Scientist: The target is the C-terminal domain of a Spo0A-like sporulation protein from Flavonifractor, and the design is a 66-residue minibinder.

Target sequence: MEIAARLRQLGFPSNYVGFPYLACAISLVQTEPEYLYQVFKCLYPAVATAFQTSAACVERDIRTLLCAYWRSGGQPLLQAISPRPLTARPTVSELIALLSGYFQDVGDL

Starting binder: MLEELLEMFAGESDEDIENMAEAFAKKGSKEAKKEKSGDRYFVPYAEEFFARLRKYRAELRARRRQ

Where does it sit?

Colleague: Its first two helices cover a largely nonpolar target patch around P20, Y21, A23, C24 and F51, bordered by polar target residues such as R8, S14 and D61. All structures and binding effects here are computed, not measured, and may be mistaken.

Scientist: The starting design is our reference. The first trial is Y45→S, in the binder's third helix, where the tyrosine rests against target Q52. What happens to binding?

Colleague: The prediction is that it suffers, and no reliable pose emerges. Serine is probably too small to replace the ring's packing surface.

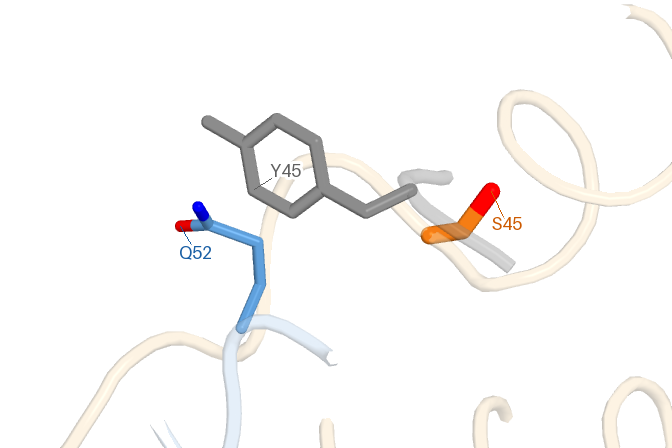
Y45→S near target Q52, with the old side chain gray, the new one orange and target residues blue. These views use one predicted model apiece and draw its polar contacts as dashes; the description keeps to bonds found in a majority of the models.

Scientist: Next is E12→Y/D16→T. Binder loop residue E12 touches target A4, hydrogen-bonds to the A5 backbone and lies near the like-charged E2. Binder D16, in helix 2, forms a salt bridge with target R8 and a hydrogen bond with S14. Any binding penalty?

Colleague: None predicted, and no bonus. Y12 lies against target E2 and A4, while T16 hydrogen-bonds to target R8. The new contacts may offset the lost ones.

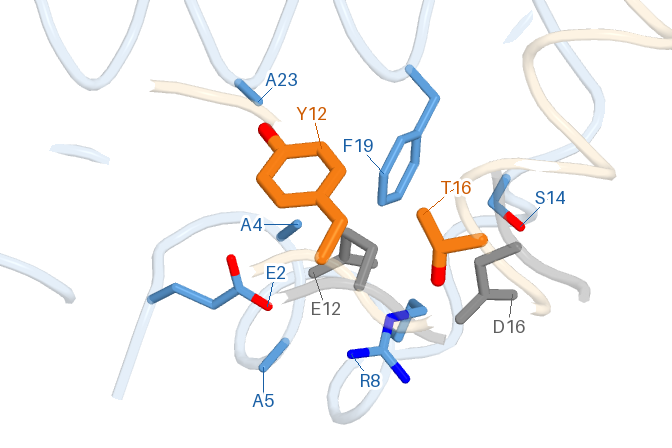
E12→Y/D16→T with target E2, A4, A5, R8 and S14.

Scientist: Take L5→F/F42→Y. Binder L5, in helix 1, meets target A50 and F51, while binder F42, in helix 3, grazes target Y21 and T53. Is affinity expected to rise?

Colleague: No change is expected. F5 reaches target C24 and L28 and keeps A50 but leaves F51, and Y42 makes no lasting contact. It looks like an even trade of nonpolar packing.

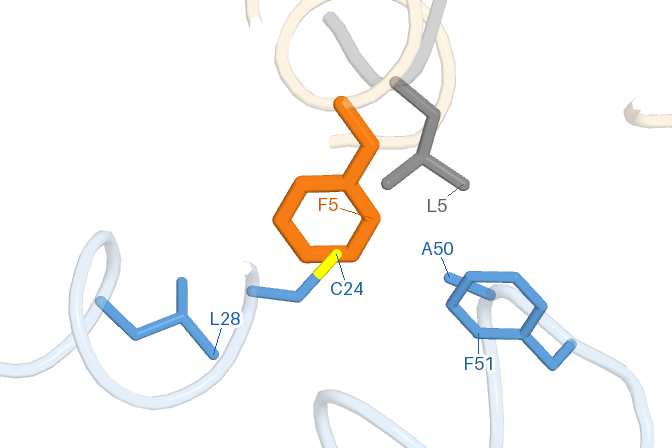
L5→F with target C24, L28, A50 and F51.

Scientist: In E7→Q/A10→P/A23→G, binder E7 and A10 only brush target E2, and binder A23, in helix 2, sits against target N15 and Y16. A better or a worse binder?

Colleague: Far worse in the prediction, with no dependable pose. Glycine removes a packing methyl and tends to loosen helices, and proline constrains the loop backbone. Either could contribute, but the mutations can't be separated.

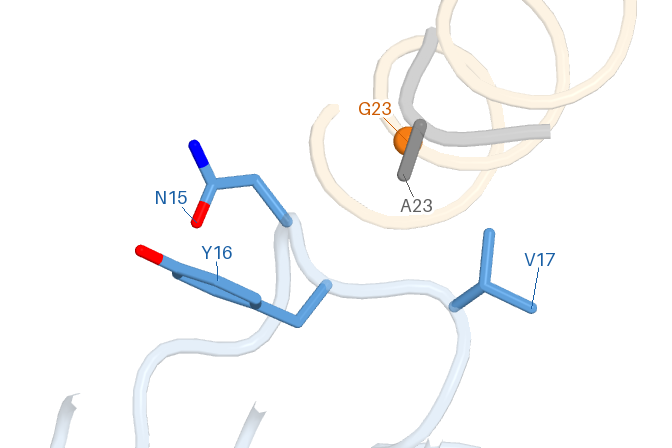
A23→G with target N15, Y16 and V17.

Scientist: Now F9→L/F24→L. Binder F9, in helix 1, contacts target A4, P20 and A23. Binder F24, in helix 2, contacts target V17, P20 and Y21. Would this help engagement?

Colleague: It should hinder it severely, and no convincing pose is found. Both rings meet target P20, so the smaller leucines may leave the center of the interface underfilled.

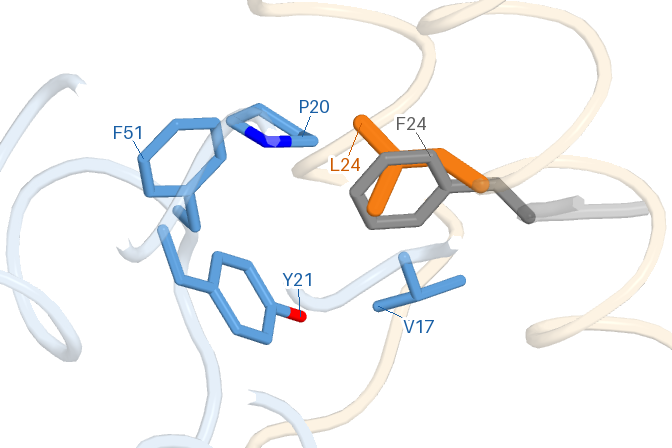
F24→L with target V17, P20, Y21 and F51.

Scientist: Consider S29→R/Y45→F. Binder S29, in helix 2, has no steady contact, and Y45 rests on target Q52. Does this compromise binding?

Colleague: No, it's a predicted improvement and becomes the reference. F45 keeps target Q52 and adds F51, which binder F24 now touches too. R29 stays off the target. A ring without the hydroxyl may suit this nonpolar cluster, though R29 could contribute indirectly.

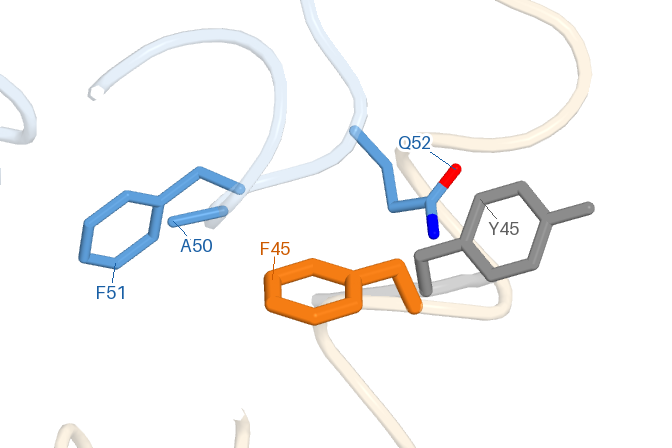
Y45→F with target A50, F51 and Q52.

Scientist: Then E7→W/D16→S. Binder E7, in helix 1, has no stable contact, while D16 bonds with target R8 and S14. The effect on binding?

Colleague: Essentially none is predicted. W7 doesn't engage, and S16 only skims target R8 and S14. That suggests the salt bridge is dispensable.

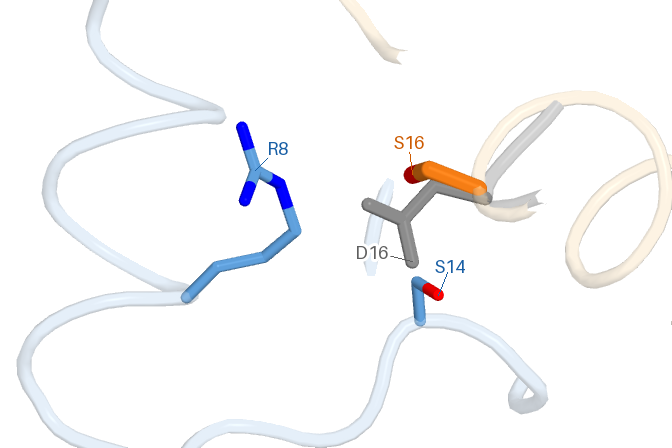
D16→S with target R8 and S14.

Scientist: What about D16→W alone, replacing that same partner of target R8 and S14? Is there a penalty?

Colleague: Yes, a predicted penalty. W16 lies on target S14 and hydrogen-bonds to its backbone, but binder E12 loses its packing against target A4 and R8, and binder L5 leaves target A50. Since designs with serine or threonine here hold level, bulk is a likelier cause than lost charge.

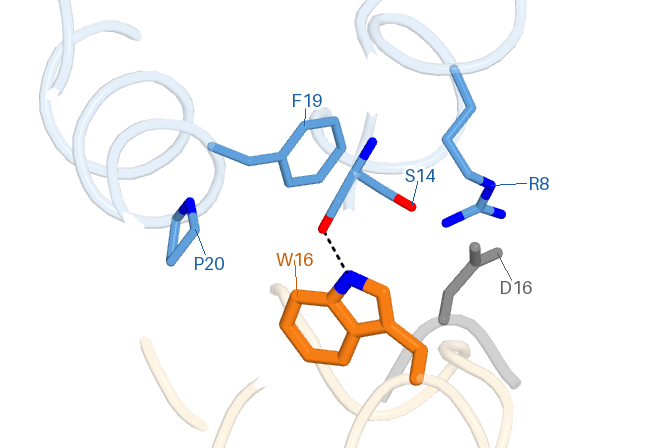
D16→W with target R8, S14, F19 and P20.

Scientist: Next, M8→L/G38→E. Binder M8, in helix 1, nestles against target A23 and C24, and binder G38 is in a loop without steady contact. Should affinity increase?

Colleague: No, it's expected to stay about the same. L8 touches target C24 and S27, and E38 just grazes target S54. Leucine seems an adequate nonpolar substitute.

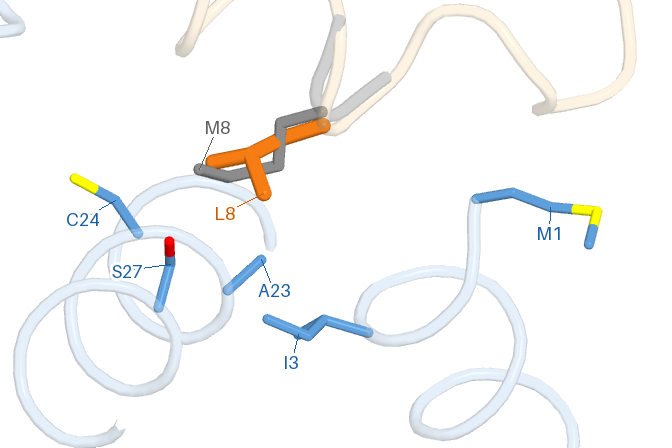
M8→L with target A23, C24 and S27.

Scientist: With M8→K, again replacing the methionine on target A23 and C24, is the binder better or worse?

Colleague: Much worse by prediction, with no trustworthy pose. Lysine resembles methionine in length, but burying its charge against those nonpolar residues is probably costly.

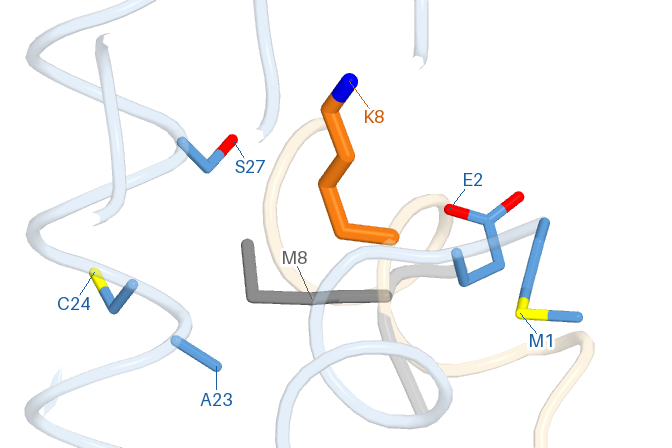
M8→K with target A23, C24 and S27.

Scientist: Take E12→Q/F24→L. In the reference, binder E12 touches target A4, hydrogen-bonds to the A5 backbone and forms a salt bridge with R8. Binder F24 spans target V17, P20, Y21 and F51. Does this help it engage?

Colleague: No, it should hinder engagement. Q12 keeps target A4 and A5 but loses R8. L24 keeps target V17 and Y21 but loses P20 and F51. The reduced packing is a plausible cause, though the two mutations aren't isolated.

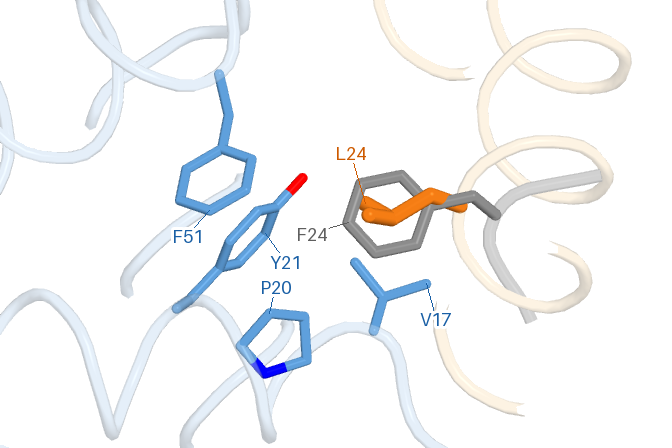
F24→L with target V17, P20, Y21 and F51.

Scientist: Does F24→V alone, replacing the ring on target V17, P20, Y21 and F51, compromise binding?

Colleague: Yes, the predicted loss is large, and no reliable pose remains. Valine is probably too short to span the patch, and its branching near the backbone is less suited to a helix.

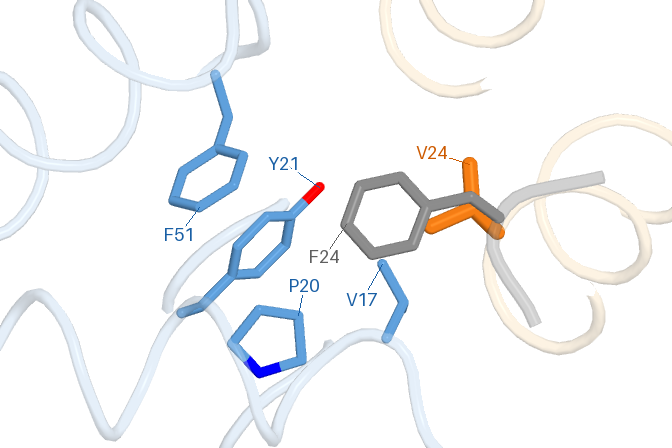
F24→V with target V17, P20, Y21 and F51.

Scientist: And F24→M, in place of that same ring? How does binding respond?

Colleague: It's predicted to weaken. M24 reaches target V17, Y21 and F51 but misses P20. Leucine misses it too, so I infer that the patch favors a broad, flat ring over a merely nonpolar chain.

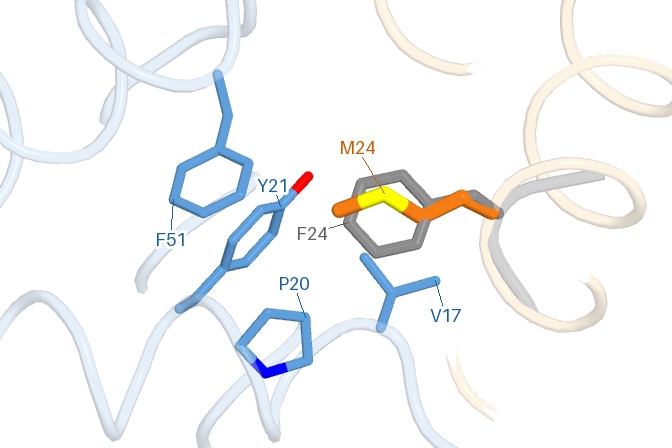
F24→M with target V17, P20, Y21 and F51.

Scientist: Now E12→L, replacing the binder's loop glutamate that touches target A4 and bonds with A5 and R8. Any cost to binding?

Colleague: None; a gain is predicted, and this becomes the reference. L12 rests on target A4, giving up both the hydrogen bond and the salt bridge. Perhaps those bonds don't repay the cost of drawing glutamate out of water, while leucine suits the alanine. The contacts alone don't explain the gain.

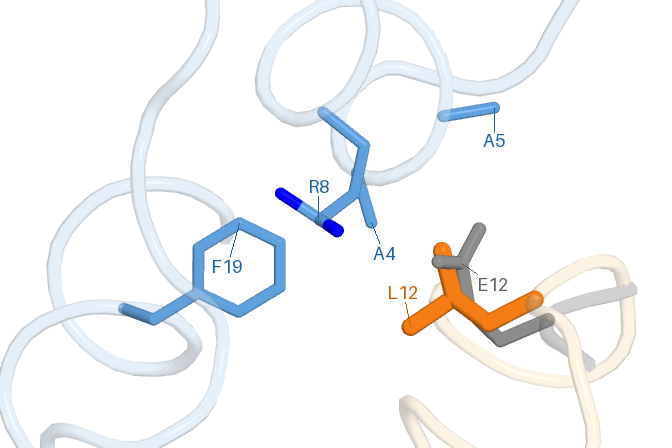
E12→L with target A4, A5, R8 and F19.

Scientist: In I17→V/K26→R, both binder residues are in helix 2, and neither holds a contact with the target. Is higher affinity expected?

Colleague: Yes, an increase is expected, and both mutations join the reference. R26 hydrogen-bonds to the backbone of target N15, while V17 stays clear. Arginine's longer reach may help, though a contribution from the valine can't be excluded.

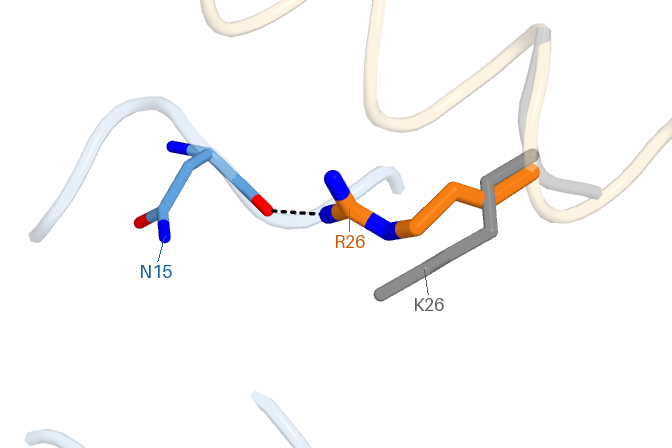
K26→R with target N15.

Scientist: Next is M8→L/D39→A. Binder M8 sits on target A23 and C24, and binder loop residue D39 lightly touches target T53, S54 and C57. Better or worse?

Colleague: Neither; it's predicted to stay comparable. L8 again meets target C24 and S27, and A39 has no steady contact. Binder K27 loses hydrogen bonds to target Y21 and T53, while binder L5 gains target C24, which may compensate.

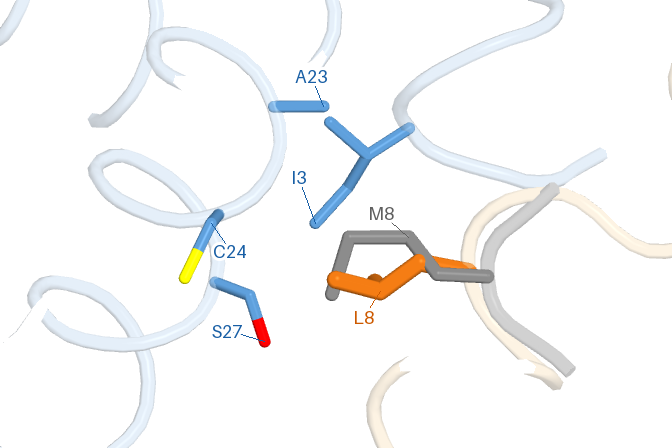
M8→L with target I3, A23, C24 and S27.

Scientist: Consider E7→R/E35→D/G38→E. Binder E7 brushes target E2, while binder loop residues E35 and G38 have no lasting contacts. Would this help engagement?

Colleague: Yes, it should help, and all three enter the reference. R7 only grazes target E2, D35 stays away, and E38 skims target S54 and C57. Removing like-charge repulsion near E2 might matter, but these faint contacts don't establish a cause.

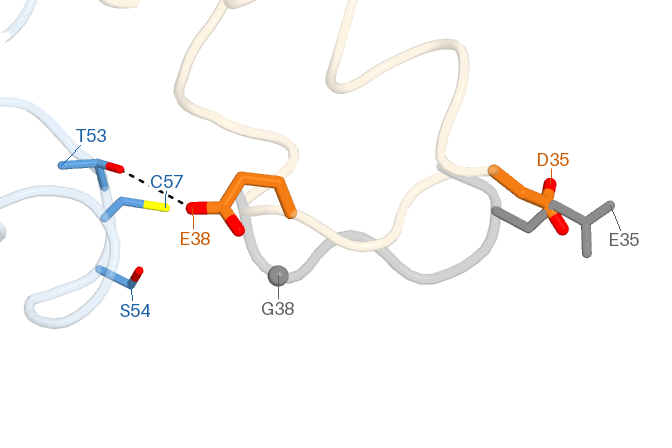
G38→E/E35→D with target T53, S54 and C57.

Scientist: Does E38→M, replacing the binder glutamate that skims target S54 and C57, compromise binding?

Colleague: No, it's predicted to match the reference. M38 makes no steady contact. Elsewhere, binder E31 gains a salt bridge with target R60, and binder A23 loses target V17. Position 38 seems not to need a charge, and the reference keeps E38.

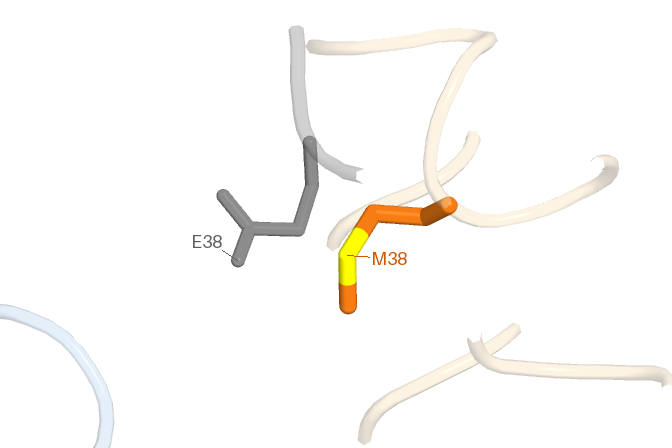
E38→M, with the old binder laid onto the new pose and no target residue close enough to draw.

Scientist: Which design is best overall?

Colleague: The one carrying E7→R/E12→L/I17→V/K26→R/S29→R/E35→D/G38→E/Y45→F. It is predicted to bind far better than the start, with a confidently modelled interface.

Final binder: MLEELLRMFAGLSDEDVENMAEAFARKGRKEAKKDKSEDRYFVPFAEEFFARLRKYRAELRARRRQ

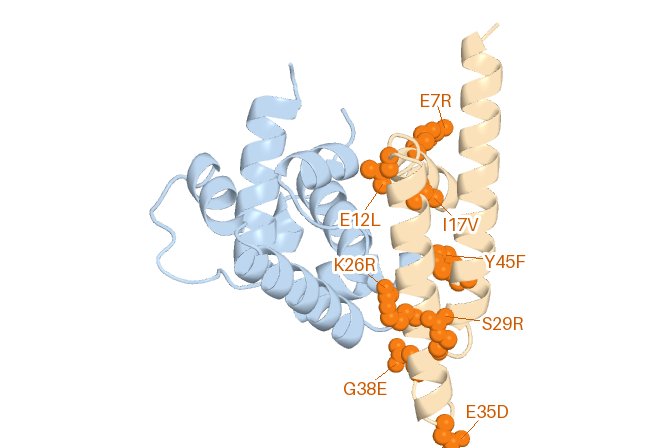
The final complex, with the target pale blue, the binder pale orange and side chains that differ from the start as orange spheres.

Scientist: So what does this target want from a binder?

Colleague: The predictions favor a well-filled nonpolar center. Binder F24 covers target V17, P20, Y21 and F51, supported by binder F9 and M20 around target P20 and by a ring at binder position 45 beside target F51 and Q52. Binder position 8 suits methionine or leucine against target C24, position 5 appears to accept leucine or phenylalanine, and position 12 favors leucine against target A4.

At the rim, the favored design has a compact polar residue at 16 near target R8 and S14, K27 paired with target D61, and arginine at 26, although its bond to target N15 isn't listed among the final contacts. The predictions argue against lysine at 8, tryptophan at 16, serine at 45 and smaller or more flexible replacements for F24. Leucine at 9, proline at 10 and glycine at 23 also warrant caution, though each appears only alongside other mutations.